# Minibinder design against the bacterial toxin RelE

The starting design was an 88-residue helical minibinder that lay against the bacterial addiction module toxin RelE, mainly through its own fourth helix. All structures and outcomes here were computed, so statements about binding are predictions from a modeled interface, not measurements.

Target sequence: MHMKRLFWIGSSREDLKEFPDEVRNEMGHGLYLAQMGERHNHAKTLSGLGSAKIIEIRENDRSGTYRVVYSVEMEEFIFVLHAFQKKSKSGISTPKQDVNLIKRRLKEAESLYKELTRENNNEKKDQI

Starting design: MDKELKKIAKKLEEGKSKNQIVGDAYNYIKKKTKDPKKREKLLDEFSEYMREVAKKIKEKKGKNKYPEAEKTIGNTFMLLEWYLEDNQ

Folding the sequences together gives this model.
């Protein structure tokens, strides 16, 4: 199986860099598994965020609960949309402001995906 | 096939550190080409070699060593991409 390309949307890369080392290592593992078409044991699908498959990895640490949200487009690309710490004890749900940011960045990822596939489609037109 | 990236990937089986594997791959790719498209192709090849090595670790050393190998691979690629982007 080909390893999917991974892209960082907005500040998601810089935000992940600020995670504690052990959390960041687990997130790196989870994103690698996503690139291989698999899921980390702590990954869950987020519903209600549009047509793309949106997945959240959660990791607990002494300093709080950390989350990384990514999308999978057409089994080709992983787009990392958001990395954040949930400091609230509001259960397992994703806070509303983080949901809104994820939705905005999903649109950015969809635009990038269209650009990437337009280049590929031009190459496919020349294959006859 | 890139023989140098294949040698670097074998360091995962040798138990070399994440930082050593990242450093070797970064220095090699940086020196080999500055073309972003060619770098993406090298990263694809490196990923395939690393996954092949991880499968060997699972077969030879048991399932307990496989999660460590996978974590090393994931962090290797995360750091490698970061370094290449930051030092274009």
């Amino acid at each position: 199986m080909h390893m999917k390309r991974l892209f960082w949307i907005g500040s998601s890369r810089e935000d992940l860099k600020e995670f504690p080392d052990e959390v960041r290592n687990e997130m790196g593992h989870g994103l690698y598994l996503a690139q291989m078409g698999e899921r980390h044991n702590h990954a869950k699908t987020l519903s209600g965020l549009g047509s793309a498959k949106i997945i959240e990895i959660r990791e607990n640490d002494r300093s709080g609960t950390y989350r990384v949200v990514y999308s999978v487009e057409m089994e080709e690309f992983i787009f990392v949309l958001h990395a954040f710490q949930k400091k609230s004890k509001s259960g397992i749900s994703t806070p509303k402001q983080d949901v809104n940011l994820i939705k905005r960045r999903l649109k950015e990822a969809e635009s990038l995906y269209k650009e990437l596939t337009r280049e590929n489609n031009n190459e496919k037109k020349d294959q006859i | 096939m890139d023989k140098e990236l294949k040698k670097i990937a074998k360091k995962l089986e040798e138990g070399k550190s994440k930082n050593q594997i990242v450093g070797d791959a970064y220095n090699y790719i940086k020196k080999k080409t500055k073309d972003p498209k060619k770098r993406e192709k090298l990263l694809d090849e490196f990923s395939e070699y690393m996954r092949e090595v991880a499968k060997k670790i699972k077969e030879k050393k048991g399932k307990n060593k496989y999660p460590e190998a996978e974590k090393t691979i994931g962090n290797t690629f995360m750091l490698l991409e970061w370094y290449l982007e930051d030092n274009q």

The binder's helix 4 ran along the target helix bearing Asn25, Glu26, Gly28, His29 and Tyr32, then reached RelE's Trp8, Arg13 and Lys17. The binder's helix 3 added contacts with the target's Met3 and Tyr32. Each mutant carried changes to the binder alone and was compared with the parent sequence, meaning the best design up to that point.

## Mutant 1

Threonine went in place of Glu70, a helix 4 residue that hydrogen-bonded to the target's His29 but lay near the like charge of its Glu38. The mutant came out behind in the prediction, with no reliable binding pose. In this background, losing the hydrogen bond may have outweighed any relief from repulsion.

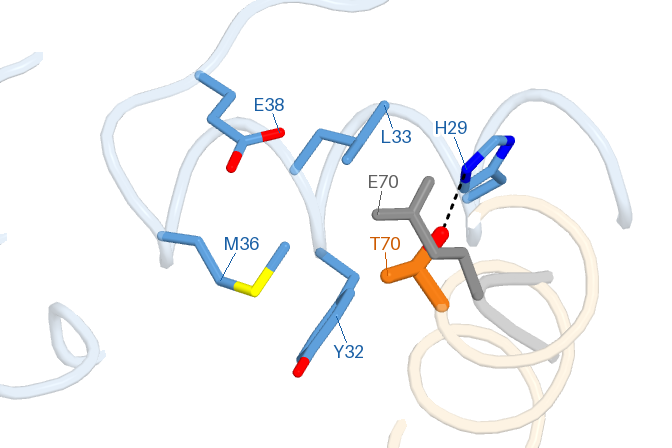
Threonine in place of Glu70 near RelE's His29, Tyr32 and Glu38, with the old side chain gray, the new one orange and target residues blue. Only one of the repeated predictions is pictured each time, with dashes for its possible hydrogen bonds; some don't hold up in repeat predictions, and the text doesn't count them.

## Mutant 2

This mutant had arginine in place of Lys37, valine in place of Ile73 and tyrosine in place of Phe77. Lys37, in helix 3, had no lasting target contact, while in helix 4 Ile73 rested on RelE's Tyr32 and Phe77 on its Met3. The prediction put it behind, and its placement was uncertain. The shorter valine may have covered Tyr32 less well, though no change was isolated.

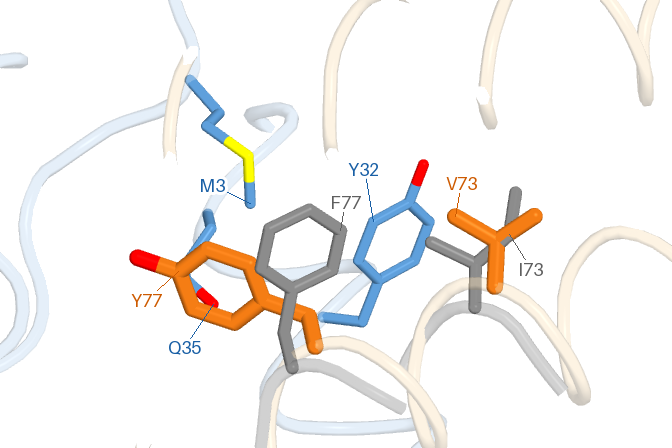
Tyrosine in place of Phe77 and valine in place of Ile73, with the target's Met3, Tyr32 and Gln35.

## Mutant 3

Helix 3 received tryptophan in place of Glu40 and glutamine in place of Asp44, residues that grazed the target's Arg5 and Met3 respectively. Helix 4 received aspartate in place of Trp82, which lay against RelE's Trp8, Arg13 and Lys17. The combination came out behind in the prediction and found no dependable pose. Removing the broad indole ring was a plausible cause, since a small carboxylate cannot cover the same surface.

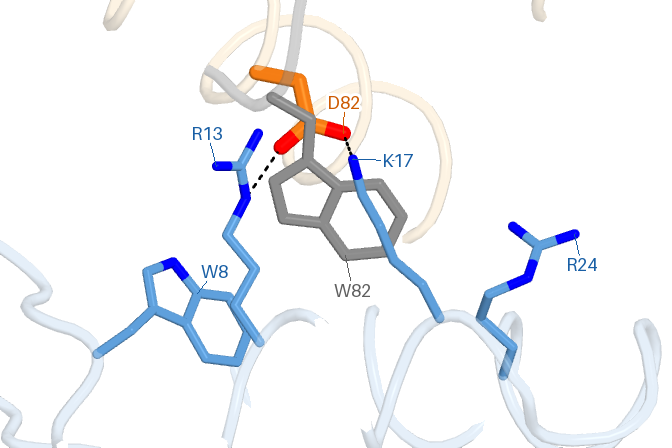
Aspartate in place of Trp82, with the target's Trp8, Arg13, Lys17 and Arg24.

## Mutant 4

The changes were arginine in place of Lys18, asparagine in place of Ile73 and phenylalanine in place of Asp86. Lys18, in helix 2, brushed RelE's Asn25, Ile73 sat on its Tyr32, and Asp86, in helix 4, formed a salt bridge with its Arg13. This mutant fell far behind in the prediction, without a settled pose. Giving up both a hydrophobic contact and a charge pair could explain that.

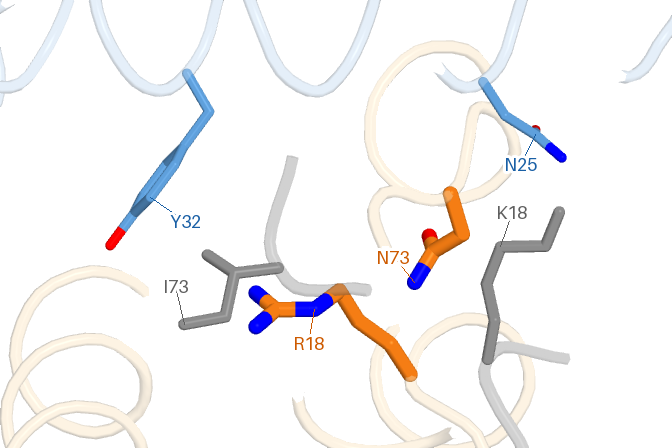
Asparagine in place of Ile73 and arginine in place of Lys18, overlaid on the parent's pose near the target's Asn25 and Tyr32.

## Mutant 5

Histidine went in place of Arg51, alanine in place of Ile73 and glycine in place of Asp86. Arg51, in helix 3, and Ile73 both leaned on the target's Tyr32, and Asp86 paired with its Arg13. In the prediction the result was far behind, and no trustworthy complex emerged. The shorter side chains probably left Tyr32 exposed, while glycine removed a charge and may have loosened the helix.

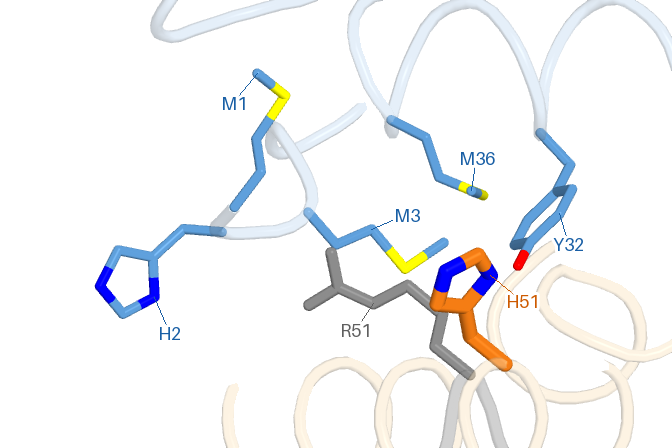
Histidine in place of Arg51, overlaid on the parent's pose beside the target's Met3, Tyr32 and Met36.

## Mutant 6

The only change was lysine in place of Arg51, which lay on RelE's Tyr32. It came out behind in the prediction, its pose unresolved. Positive charge alone was apparently not enough: arginine's longer reach and flat guanidinium group may suit an aromatic neighbor better.

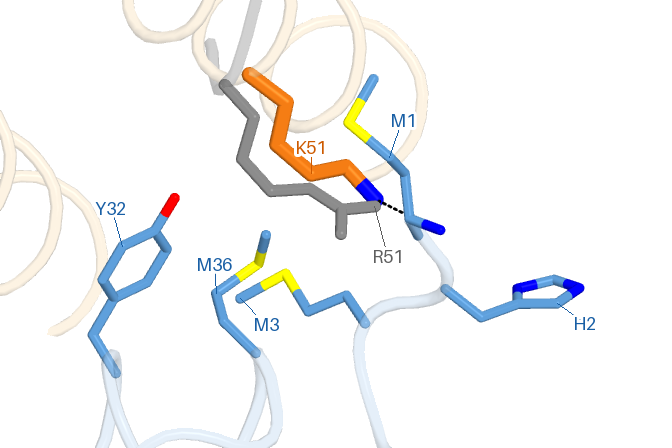
Lysine in place of Arg51, with the target's Met3, Tyr32 and Met36.

## Mutant 7

Proline went in place of Lys71, a helix 4 residue that pressed against the target's Glu26 and His29 and formed a salt bridge with Glu26. The prediction left this mutant far behind and could not place it reliably. Proline offers no positive charge and lacks a backbone amide hydrogen, so it likely broke the bridge and may have distorted the helix.

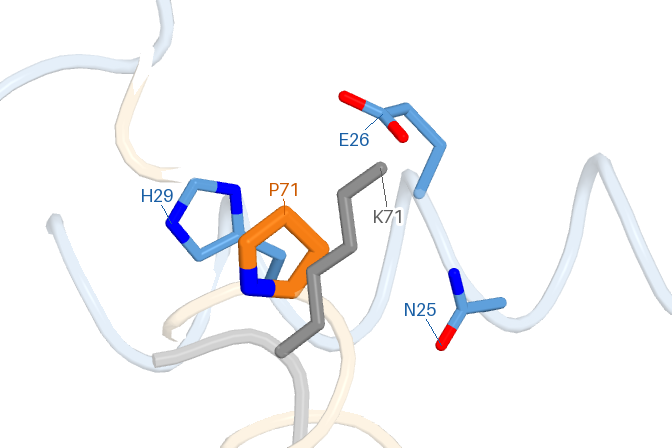
Proline in place of Lys71, with the target's Asn25, Glu26 and His29.

## Mutant 8

This mutant combined proline in place of Lys18, leucine in place of Glu81 and aspartate in place of Glu85. Lys18 skimmed RelE's Asn25, while in helix 4 Glu81 skimmed its Leu6 and Glu85 formed a salt bridge with its Arg13. It came out far behind in the prediction, lacking a credible pose. Proline may have disturbed helix 2, or the shorter acid may have fallen short of Arg13.

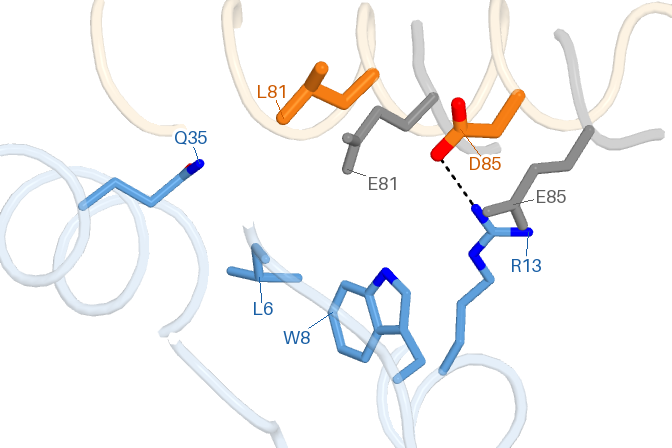
Aspartate in place of Glu85 and leucine in place of Glu81, with the target's Leu6, Trp8 and Arg13.

## Mutant 9

Glutamine went in place of Arg51, serine in place of Met78 and aspartate in place of Glu81. Arg51 contacted the target's Tyr32, Met78 in helix 4 lay over its Gly28, and Glu81 only just reached its Leu6. The three together finished far behind in the prediction, with no clear docking position. Glycine leaves room on a helix surface that methionine can fill and serine probably cannot, though losing Arg51 may also have contributed.

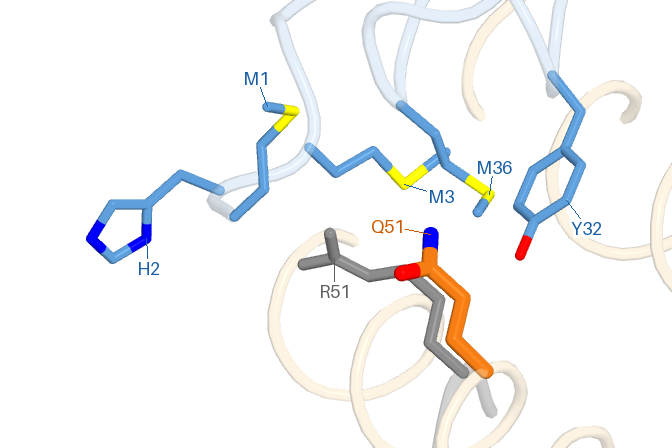
Glutamine in place of Arg51, overlaid on the parent's pose near the target's Met3, Tyr32 and Met36.

## Mutant 10

Here glutamate went in place of Ile73, the hydrophobic neighbor of RelE's Tyr32. This single change put the mutant far behind in the prediction, and no stable placement was found. A carboxylate is costly to bury against an aromatic ring, and the target's nearby Glu38 may have repelled it.

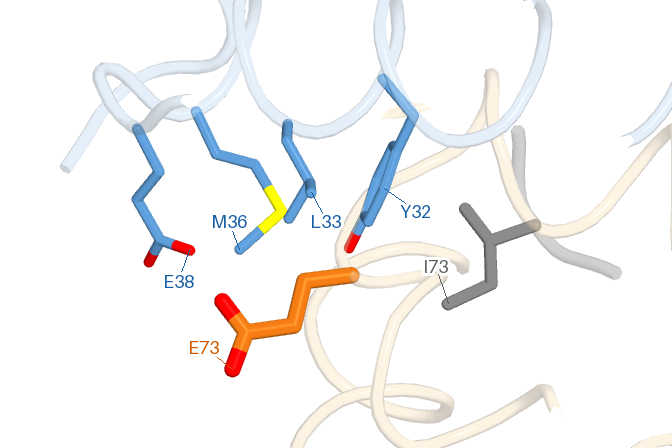
Glutamate in place of Ile73, overlaid on the parent's pose with the target's Tyr32, Leu33, Met36 and Glu38.

## Mutant 11

Helix 4 received glutamate in place of Pro67, threonine in place of Glu70 and methionine in place of Phe77. Pro67 had no persistent target contact, Glu70 hydrogen-bonded to RelE's His29 near its Glu38, and Phe77 rested on its Met3. The mutant came out far ahead in the prediction and became the parent sequence.

Thr70 now sat against the target's Tyr32, Glu67 lightly touched its His29, and Met77 made no regular contact. The binder's Trp82 also gained a contact with RelE's Leu16. Because Thr70 alone had come out behind, the gain evidently depended on one or both of the other changes. Replacing the proline may have let helix 4 settle differently, but the contacts did not establish this.

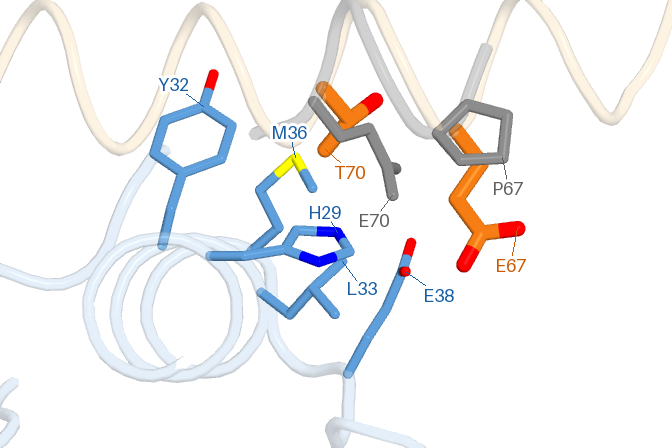
Threonine in place of Glu70 and glutamate in place of Pro67, with the target's His29, Tyr32 and Glu38.

## Mutant 12

The changes were asparagine in place of Ser47, alanine in place of Gly74 and methionine in place of Asn75. In the new parent sequence, Ser47 in helix 3 grazed the target's Tyr32, and Gly74 in helix 4 grazed its Gly28 and Tyr32. Asn75 lay against RelE's Asn25 and hydrogen-bonded to its backbone. The prediction placed the mutant far behind, with no convincing pose. Methionine's side chain cannot make that bond, and alanine may have crowded the closely spaced helices.

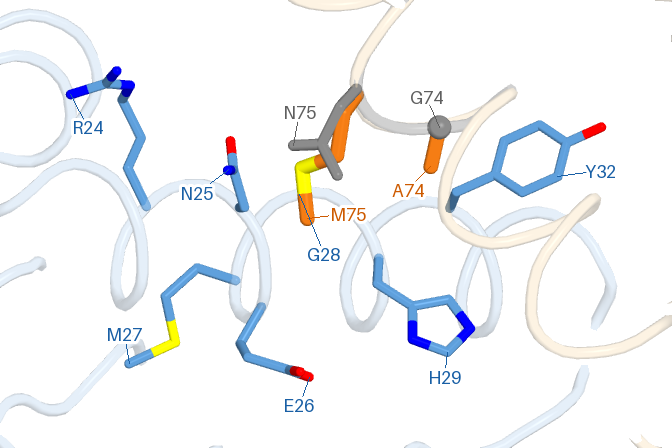
Methionine in place of Asn75 and alanine in place of Gly74, overlaid on the parent's pose by the target's Asn25, Gly28 and Tyr32.

## Mutant 13

Aspartate went in place of Lys18, lysine in place of Glu40 and alanine in place of Glu85. In this parent, Lys18 hydrogen-bonded to RelE's Asn25, while Glu40 and Glu85 formed salt bridges with its Arg5 and Arg13 respectively. The outcome was far behind in the prediction, and the pose was indeterminate. Reversing two charges and deleting another probably spoiled the match with the target's polar groups.

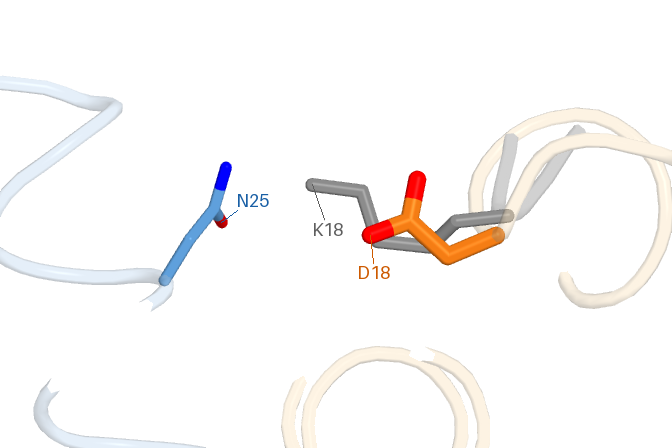
Aspartate in place of Lys18, overlaid on the parent's pose beside the target's Asn25.

## Mutant 14

Glutamate went in place of Lys71, which lay along the target's Asn25 and His29 and paired with its Glu26. The mutant came out far behind in the prediction and had no reliable pose. An attraction to Glu26 presumably became a repulsion. Together with the proline mutant, this pointed to a need for positive charge here.

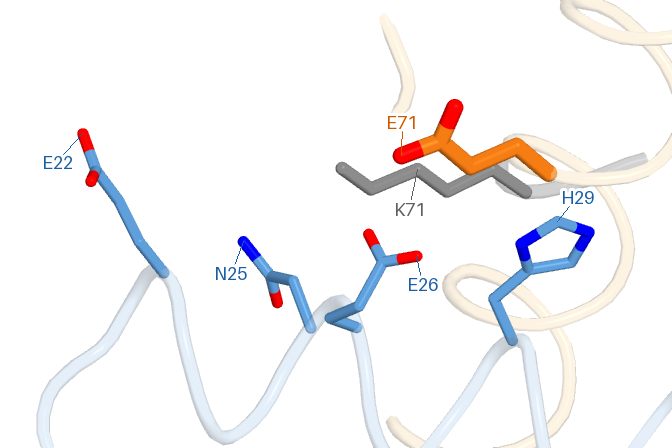
Glutamate in place of Lys71, with the target's Glu22, Asn25, Glu26 and His29.

## Mutant 15

This mutant carried only asparagine in place of Ser47, which made glancing contact with RelE's Tyr32. It moved far ahead in the prediction and was kept as the parent sequence.

Asn47 both hydrogen-bonded to Tyr32 and nestled against it, probably because its amide reached farther than serine's hydroxyl. The binder's Arg51 exchanged a contact with the target's Met3 for one with Met36, and the binder's Asn75 gained contact with the target's Gly28. Mutant 12 had carried the same asparagine, so its setback most likely came from Ala74, Met75 or both.

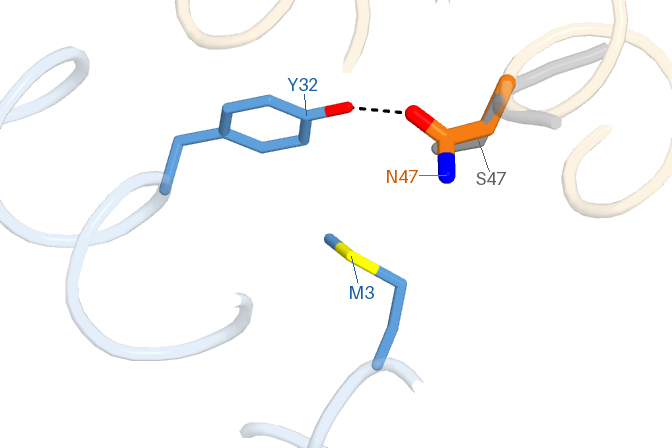
Asparagine in place of Ser47, with the target's Met3 and Tyr32.

## Mutant 16

Helix 4 received glutamine in place of Lys71, serine in place of Asn75 and tyrosine in place of Trp82. Lys71 paired with RelE's Glu26, Asn75 bonded to the backbone of its Asn25, and Trp82 spanned its Trp8, Arg13, Leu16, Lys17 and Arg24. This set landed far behind in the prediction, with no well-defined complex. The changes reduced charge, reach and ring area respectively, and any of those losses could have mattered.

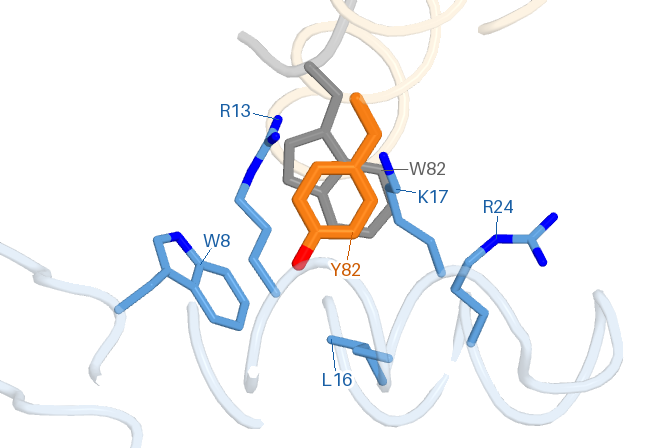
Tyrosine in place of Trp82, with the target's Trp8, Arg13, Leu16, Lys17 and Arg24.

## Mutant 17

Alanine went in place of Lys18, phenylalanine in place of Ile73 and methionine in place of Asn75. Lys18 and Asn75 both hydrogen-bonded to the target's Asn25, and Ile73 lay on its Tyr32. Far behind in the prediction, the mutant could not be docked with confidence. It gave up the side chains making those bonds, and phenylalanine may have been too bulky for isoleucine's space.

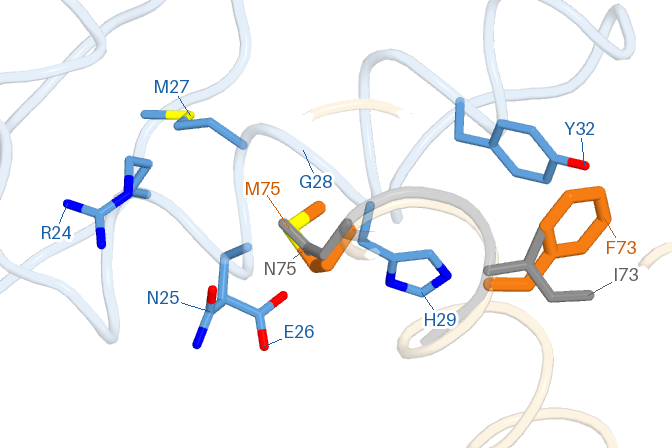
Methionine in place of Asn75 and phenylalanine in place of Ile73, overlaid on the parent's pose near the target's Asn25, Gly28 and Tyr32.

## Mutant 18

The changes were lysine in place of Asn47, arginine in place of Glu67 and glutamine in place of Met78. Asn47 hydrogen-bonded to RelE's Tyr32, Glu67 brushed its His29, and Met78 lay against its Trp8 and Gly28. The mutant came out far behind in the prediction, its pose in doubt. Losing the amide at Tyr32 or making the methionine site polar could each have been responsible.

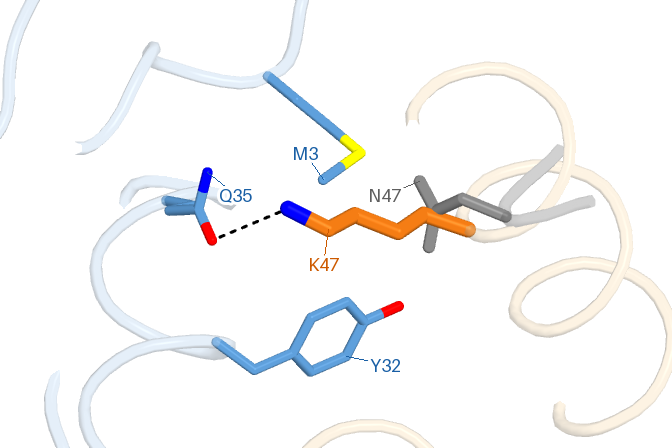
Lysine in place of Asn47, with the target's Met3, Tyr32 and Gln35.

## The best design and what RelE favors

The best design was mutant 15, which differed from the start by Asn47, Glu67, Thr70 and Met77. It came out far ahead of the starting design in the prediction, with a confidently modeled interface.

Final design: MDKELKKIAKKLEEGKSKNQIVGDAYNYIKKKTKDPKKREKLLDEFNEYMREVAKKIKEKKGKNKYEEATKTIGNTMMLLEWYLEDNQ

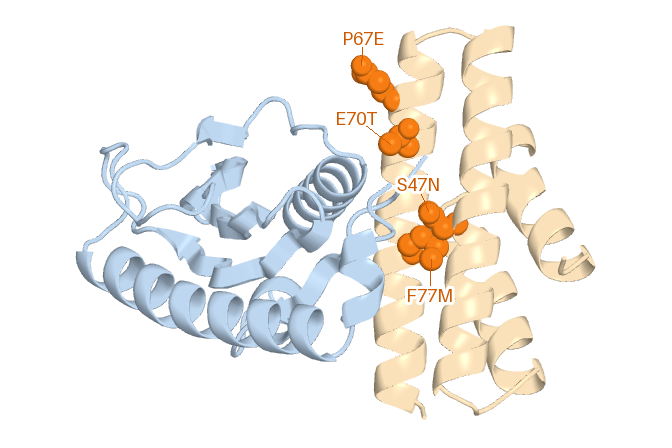
The whole final complex, with the target pale blue, the binder pale orange and the side chains that differ from the start as orange spheres.

The predictions favored surrounding RelE's Tyr32 with the binder's Asn47, Arg51, Thr70 and Ile73. Single changes supported a hydrogen-bonding amide at 47, arginine over lysine at 51 and a hydrophobic side chain over an acid at 73. Threonine at 70 was favored only in the company of Glu67 and Met77.

Along the same target helix, the predictions favored a positive Lys71 facing Glu26. The final model also had the binder's Lys18 and Asn75 hydrogen-bonding to RelE's Asn25, and hydrophobic Met78 covering its Gly28 and Trp8. Farther on, the large ring of the binder's Trp82 filled the patch around the target's Trp8 and Leu16, and acidic Asp86 paired with the target's Arg13 and Lys17. Support for these last five binder residues was less direct, since they were only changed in combinations.

The predictions argued most clearly against an acid at binder position 71 or 73 and proline at 71. More tentatively, they disfavored shrinking Trp82, making Met78 polar, replacing Asn75, adding bulk at Gly74 or removing the acids that faced RelE's Arg13.